# Editing a minibinder against an archaeal DUF7508 protein

The starting design is a helical minibinder of 94 residues, set against a DUF7508 domain-containing protein from Archaea. Every structure here is a computed model of the pair, and every outcome a prediction drawn from it.

Target: MIMEFTYYPYVAKNVEKVEKRWGVYKLANRSKRILFIGRGNIKKHLPKHLPDGPAPAEDVEYFSVEYYDSGEEAFKAWEEAMEEFFDRNGTYPKYNKPLK

Starting design: SELKELDKALDIYKDYVKKNGAPTSPNFKDPRVELVIKAGNRFLDMVRKSGDEALSPKNRKVAEKFVEETEGAGLKELKEVRRRVVILLAGPPQ

Predicted structure:
């Protein structure tokens, strides 16, 4: 079963509305294919990938967020999302891969 | 620290593997192999509990060493810890 998240256009206007909470976020391309799965304080980390951020990603068009009550819960959910993606696709998301 | 304990456990494990080969049996048991499993789990727990802390350069280097040096192990517990460290290396924001 595919877990469905609500995706929003990945633009500063929408990104600035996210909460300062623990969570898991996903970045997706125009076809809503997942390019990156991140975790941690959403308000802190989600903007990093915008064009003017420290780790920009040009082909990101959408994002989704799921909030959690603690860093440990967000970490577990993130691990599960990463495992699920690998099980389905045989690899990790494009921007999650270890650099070699 | 958990980082130093894992690094030390990896040195012991590497010496074990040099003398005995990688533990390929799913149910294999040896104190030196159990040590690296325990240290790996403690390392993962530390990272999970650190909240937003991304893998620091030091933590990443030891995690990479763990993955490289535990390649080829057949022991279920070690493979599971290894898989979790591989996932950790796939994920931290820059």
């Amino acid at each position: 079963m595919i877990m469905e998240f609500t995706y929003y256009p990945y633009v500063a206007k929408n990104v600035e509305k996210v909460e300062k909470r623990w969570g898991v976020y996903k970045l997706a391309n125009r076809s809503k294919r997942i390019l990156f799965i991140g975790r941690g304080n959403i308000k802190k980390h989600l903007p990093k990938h915008l064009p003017d951020g420290p780790a920009p990603a040009e082909d990101v068009e959408y994002f989704s967020v799921e909030y959690y009550d603690s860093g440990e819960e967000a970490f577990k959910a993130w691990e599960e999302a990463m495992e699920e993606f690998f099980d389905r696709n045989g690899t990790y998301p494009k921007y999650n891969k270890p650099l070699k | 620290s958990e980082l130093k304990e894992l690094d030390k456990a990896l040195d012991i494990y590497k010496d074990y593997v040099k003398k005995n080969g990688a533990p390929t049996s799913p149910n294999f048991k040896d104190p030196r192999v159990e040590l690296v499993i325990k240290a790996g789990n403690r390392f993962l727990d530390m990272v999970r509990k650190s909240g937003d802390e991304a893998l620091s350069p030091k933590n990443r280097k030891v995690a990479e060493k763990f993955v490289e040096e535990t390649e080829g192990a057949g022991l279920k517990e070690l493979k599971e810890v290894r898989r979790r460290v591989v996932i950790l290396l796939a994920g931290p924001p820059q």

Helix 2 of the binder lays Val47, Arg48 and Lys49 across the target's Glu72 and Phe75, and the following loop brings Asp52 up to target Trp22. On helix 4, Ile87 sits among the target's Trp78, Met82, Glu83 and Tyr92, while binder Arg83 forms a salt bridge with that glutamate.

## Round 1: I87S and L88V

Can helix 4 use smaller side chains? I87S puts serine where isoleucine touches the target's Trp78, Met82, Glu83 and Tyr92, and L88V shortens the leucine resting on target Phe75.

Result: Predicted affinity falls, and the model cannot place the binder reliably. Lost hydrophobic contact is the likely cause, though either edit could be responsible.

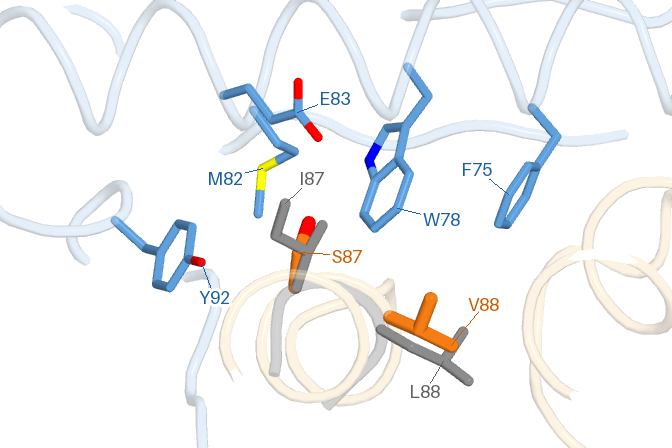
I87S and L88V near target Phe75, Trp78, Met82 and Tyr92, with old side chains gray, new ones orange and target residues blue. Throughout, dashed lines are the polar contacts of just the one model drawn; some don't hold up in repeat predictions, and the text doesn't count them.

## Round 2: D52S

Does the loop need its aspartate? D52S removes a negative charge lying against the target's Trp22, Gly40 and Asn41.

Result: The predicted effect is neutral, so the start remains the running best. Ser52 makes a backbone hydrogen bond to target Arg39, while binder Glu53 and Pro92 reach target His45 and Phe36, respectively. These contacts may offset those given up.

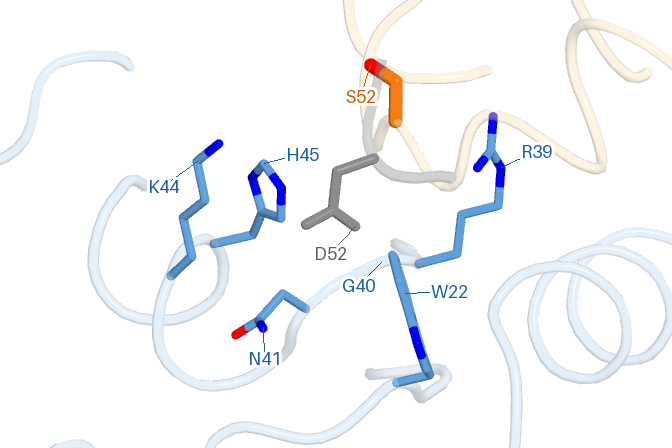
D52S with target Trp22, Arg39, Gly40 and Asn41.

## Round 3: P93I

What does an isoleucine do in the binder's tail? P93I replaces a proline with no lasting target contact.

Result: Predicted affinity is about the same, and the edit is dropped. Ile93 meets target Lys97, and binder Arg48 and Glu53 pick up target Glu79 and His45. Touching a flexible lysine probably buries little surface.

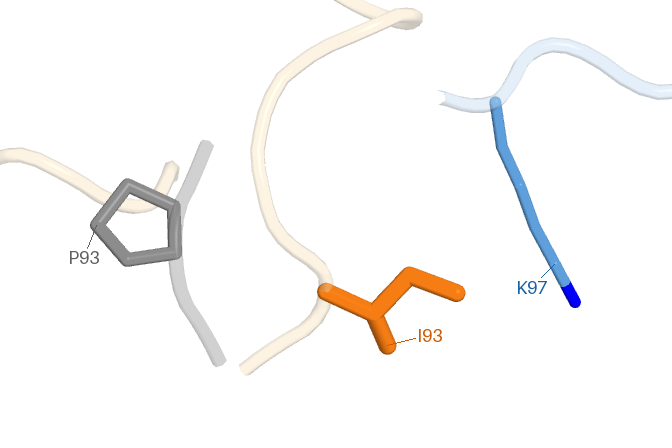
P93I beside target Lys97, with the old binder overlaid on the new pose.

## Round 4: K49H and R84K

What if two basic residues change? K49H replaces the lysine lying against target Glu72, and R84K an arginine that only grazes target Glu79.

Result: Predicted binding holds level, and neither edit is kept. His49 stays against target Glu72 and hydrogen bonds to it, Lys84 brushes target Glu83, and binder Arg48 reaches target Glu79. This looks like an even exchange of polar contacts.

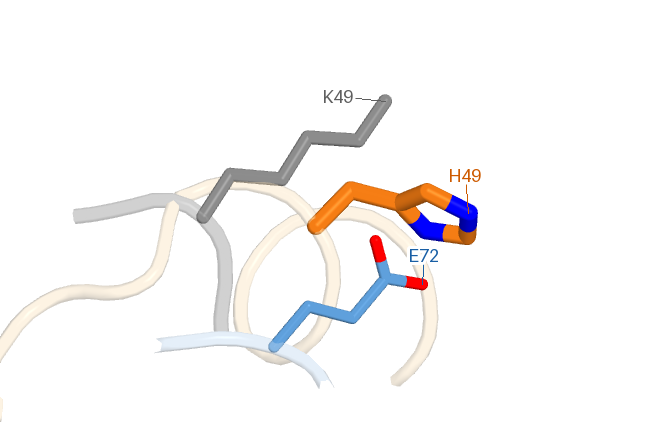
K49H next to target Glu72.

## Round 5: V86L and I87A

Can bulk move one position along helix 4? V86L enlarges the valine on target Tyr92, while I87A trims the isoleucine among target Trp78, Met82, Glu83 and Tyr92.

Result: The pair is predicted to diminish binding sharply, and no reliable bound arrangement emerges. Both designs that shrink Ile87 suffer, suggesting that its bulk matters, although neither changes it alone.

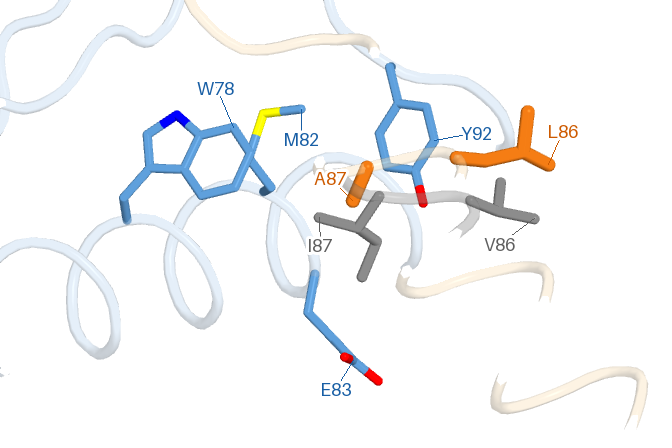
V86L and I87A with target Trp78, Met82, Glu83 and Tyr92.

## Round 6: L89I

Does side-chain branching matter at binder position 89? L89I reshapes a helix 4 leucine that skims the target's Asn96 and Pro98.

Result: Predicted affinity hardly moves, so leucine stays. Ile89 has similarly faint contact with target Lys97 and Leu99, and is probably too peripheral to matter.

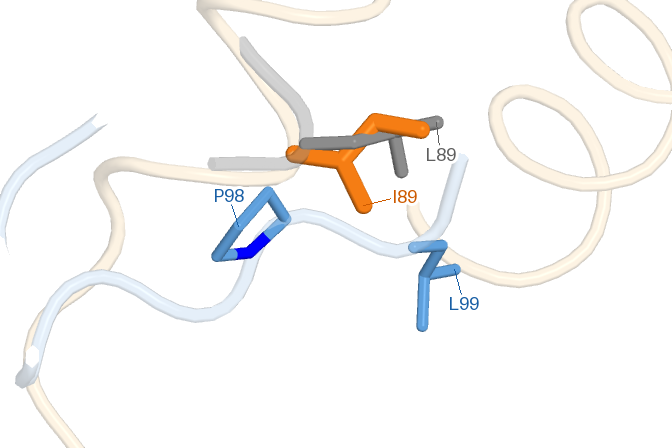
L89I near target Pro98 and Leu99.

## Round 7: R48P and I87L

How do a proline in helix 2 and a leucine in helix 4 fare? R48P removes the arginine on target Glu72 and Phe75, and I87L reshapes the residue touching target Trp78, Met82, Glu83 and Tyr92.

Result: The predicted effect is neutral, and the start is retained. Pro48 has no steady partner, while Leu87 touches target Glu79, Glu83 and Tyr92. Binder Lys49 reaches target Phe75, Ser50 meets target Glu72, and Asp52 hydrogen bonds to target His45. These gains may compensate, and leucine preserves hydrophobic bulk at position 87.

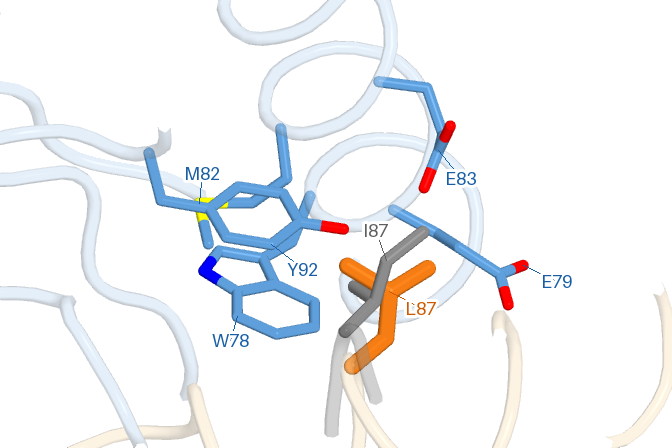
I87L among target Trp78, Glu79, Met82, Glu83 and Tyr92.

## Round 8: A90L

What happens with a larger residue near the end of helix 4? A90L replaces an alanine that touches target Tyr92 and makes a backbone hydrogen bond to target Asn96.

Result: Predicted affinity rises sharply, making this the running best. Leu90 keeps both interactions and adds the target's Met82, Lys97 and Pro98, probably filling hydrophobic space that alanine leaves empty. Elsewhere, binder Arg48 reaches target Glu79 and Arg84 forms a salt bridge with target Glu83, while Val86 loses target Tyr92.

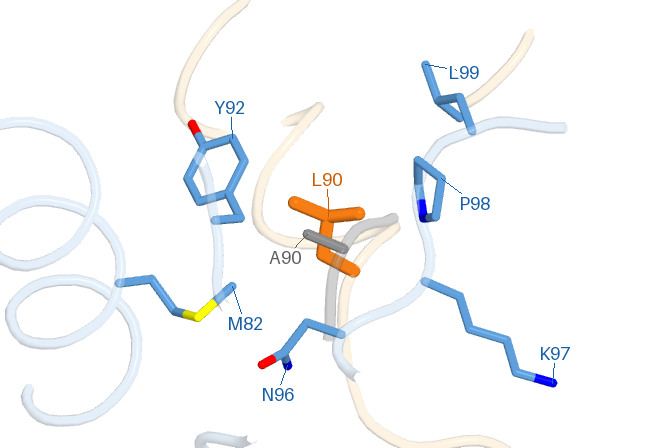
A90L with target Met82, Tyr92, Asn96, Lys97 and Pro98.

## Round 9: N59Q and R84K

Do two conservative swaps register? N59Q lengthens a helix 3 residue with no steady target contact, and R84K replaces the arginine now paired with target Glu83.

Result: The predicted effect is positive, and both edits join the running best. Gln59 still has no partner and Lys84 keeps the salt bridge, so the contacts do not explain the gain or say which edit supplies it.

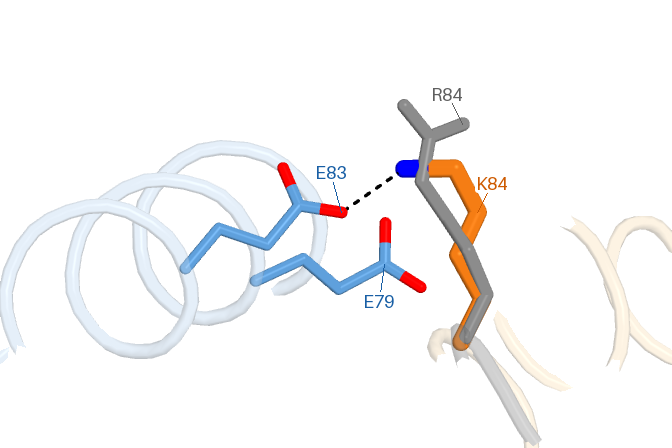
R84K beside target Glu79 and Glu83.

## Round 10: K65R

Does another helix 3 swap matter? K65R changes a lysine that makes no regular contact with the target.

Result: Predicted affinity is essentially unchanged, and lysine stays. Arg65 also sits off the interface and carries the same charge, which likely explains the tie.

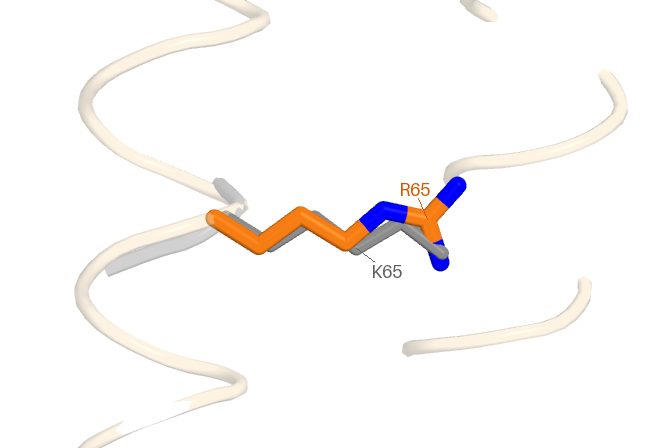
K65R, with no target residue close enough to show.

## Round 11: V47R

Can a charged residue stand in for a small hydrophobic one? V47R replaces the helix 2 valine resting on target Phe75.

Result: The edit is predicted to boost binding and is carried forward. Arg47 still lies against Phe75, though it brings positive charge near target Arg39. Its long chain and flat charged tip may suit the aromatic ring well enough to outweigh that repulsion.

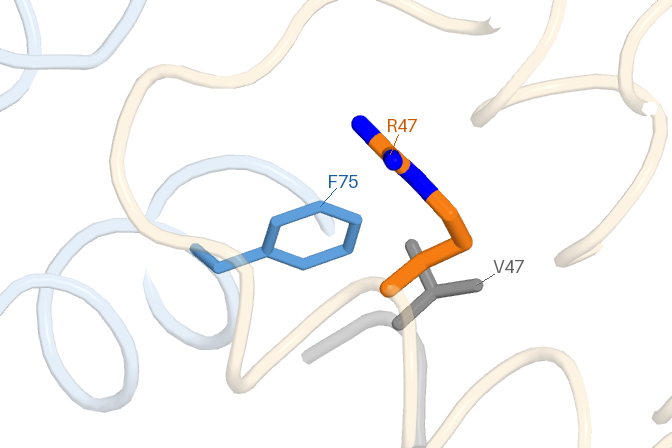
V47R against target Phe75.

## Round 12: R47L

Would leucine serve in the same place? R47L removes the arginine on target Phe75, along with its charge near target Arg39.

Result: Predicted affinity is lower, so Arg47 stays. Leu47 only grazes Phe75, suggesting that relief from repulsion does not repay the weaker contact.

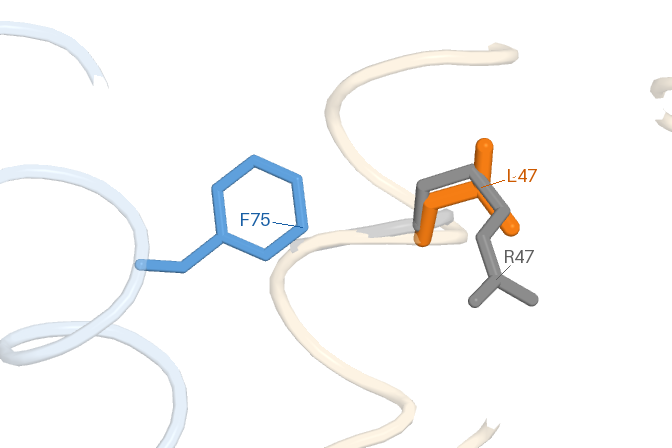
R47L beside target Phe75.

## Round 13: L90M

How does a more flexible side chain do at binder position 90? L90M replaces the leucine that now touches target Met82, Tyr92 and Asn96.

Result: Predicted binding is comparable, and leucine is retained. Met90 keeps those contacts and the backbone hydrogen bond, adding target Lys97 and Pro98. Binder Pro93 also reaches target Lys48, His49 and Ala55. Leucine may already fill the useful space, leaving little for extra contacts to add.

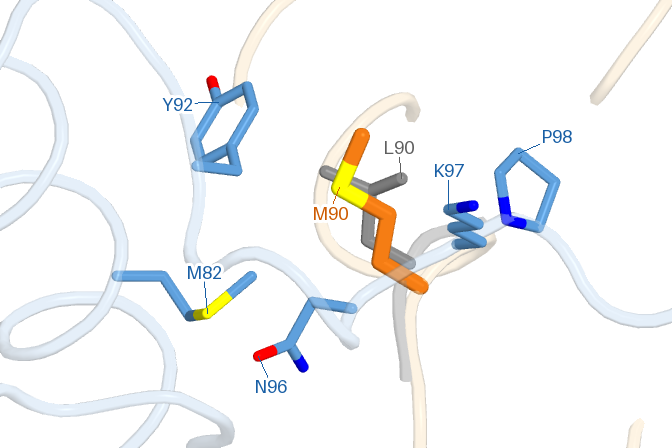
L90M with target Met82, Tyr92, Asn96, Lys97 and Pro98.

## Round 14: K49L and L90M

What if that methionine comes with a helix 2 edit? K49L removes the lysine on target Glu72, while L90M again replaces the leucine on target Met82, Tyr92 and Asn96.

Result: Predicted affinity falls steeply, and the pair is discarded. Met90 holds those three partners, but the binder shifts and Leu49 has no steady contact. Binder Arg48 loses target Lys76 and Glu79, and Asp52 loses its hydrogen bond to the backbone of target Asn41. Since L90M alone is neutral, K49L is the likely cause, perhaps by removing a polar partner for Glu72.

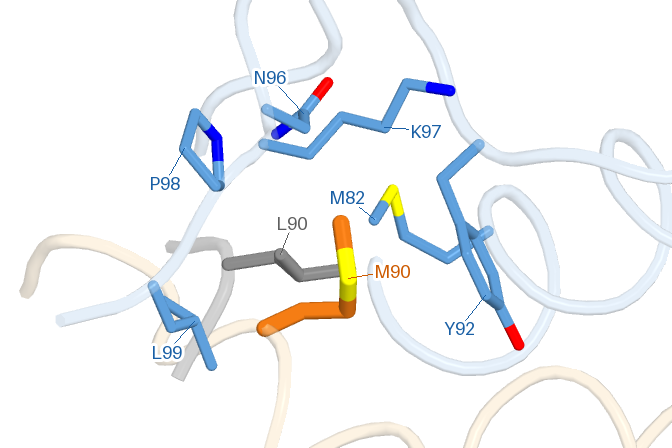
L90M near target Met82, Tyr92, Asn96 and Leu99.

## Round 15: R47F and Q94N

Does one aromatic ring suit another here? R47F replaces the arginine on target Phe75, and Q94N shortens the binder's last residue, which brushes target His45 and Lys48.

Result: The predicted effect is strongly negative, and neither edit is kept. Phe47 touches Phe75 and Asn94 skims Lys48, but binder Arg48 loses target Glu79 and Lys49 loses target Glu72. A rigid ring may unsettle helix 2, though this round cannot separate the edits.

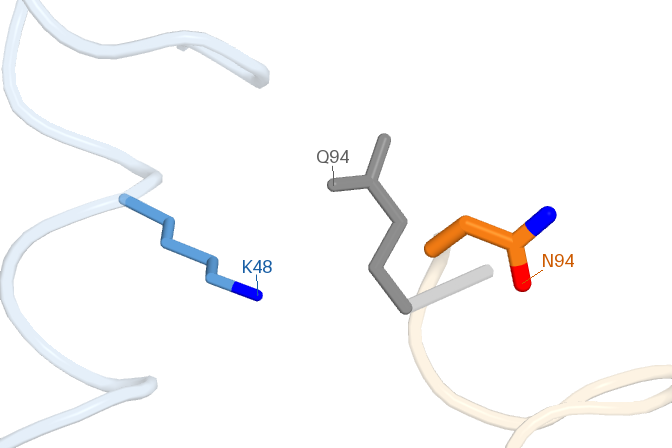
Q94N near target Lys48.

## Round 16: R47Y

What about tyrosine, with nothing else changed? R47Y replaces the arginine lying on target Phe75 and near target Arg39.

Result: Predicted affinity is far lower, and arginine remains. Tyr47 touches Phe75, and binder Pro93 even gains target Phe36 and His49, so the contacts do not explain the drop. Together with the previous round, it suggests that aromatic rings fit position 47 poorly.

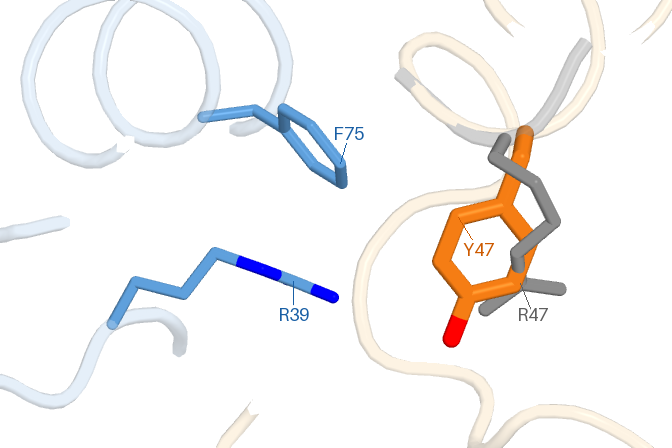
R47Y with target Arg39 and Phe75.

## Round 17: K49R and R83K

Are lysine and arginine interchangeable? K49R changes the lysine on target Glu72. R83K replaces an arginine that rests on target Glu83, hydrogen bonds to its backbone and forms a salt bridge with target Asp87.

Result: The swaps are predicted to diminish binding greatly and are dropped. The model finds no dependable placement. Lysine may be unable to reproduce the several interactions of Arg83, but K49R could also contribute.

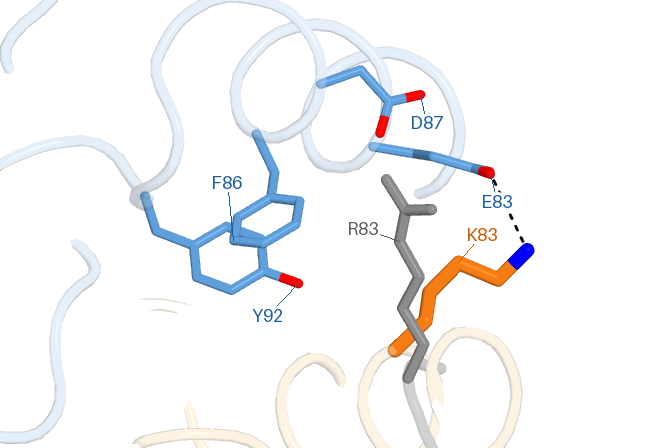
R83K with target Glu83, Phe86, Asp87 and Tyr92.

## Round 18: R47K and G91V

What follows from a lysine at binder position 47 and a valine after helix 4? R47K replaces the arginine on target Phe75, and G91V a loop glycine that grazes target Trp78.

Result: Predicted affinity falls heavily, with no trustworthy bound structure, so the running best stands. Valine may crowd Trp78 or restrict the backbone, or lysine may be a poor substitute for arginine's flat tip.

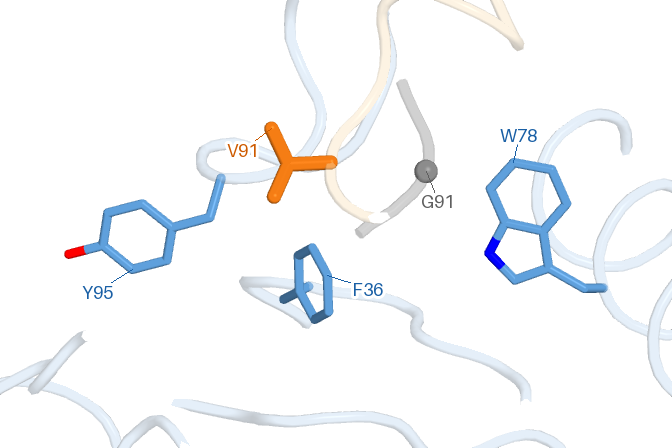
G91V near target Phe36, Trp78 and Tyr95.

## The final design: V47R, N59Q, R84K and A90L

The overall best is the design from round 11. Its predicted affinity is far higher than that of the start, and its interface is modelled with confidence.

Final design: SELKELDKALDIYKDYVKKNGAPTSPNFKDPRVELVIKAGNRFLDMRRKSGDEALSPKQRKVAEKFVEETEGAGLKELKEVRRKVVILLLGPPQ

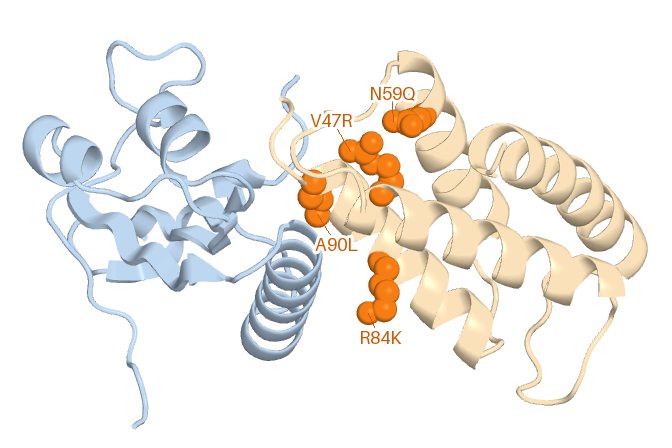
The final complex, with the target pale blue, the binder pale orange and the side chains that differ from the start as orange spheres.

## What this target wants from a binder

The predictions favor substantial hydrophobic side chains on helix 4. Binder Ile87 and Leu90 share the target's Met82 and Tyr92, flanked by binder Val86 on Tyr92 and Leu88 on target Phe75. Leucine at position 90 gives the largest predicted gain, and methionine does about as well.

Around that core, they favor basic residues facing the target's acidic helix. Binder Arg48, Arg83 and Lys84 form salt bridges with target Glu79, Asp87 and Glu83, respectively, and binder Lys49 lies against target Glu72. Arginine is the preferred residue among those tried at binder position 47, against target Phe75. Binder Asp52 adds polar links to target Asn41, Lys44 and His45, though serine is tolerated there in the starting design.

The predictions argue against leucine or aromatic rings at binder position 47 and against leucine at 49. On the less certain evidence of paired edits, they also discourage shrinking Ile87, replacing Arg83 or enlarging Gly91.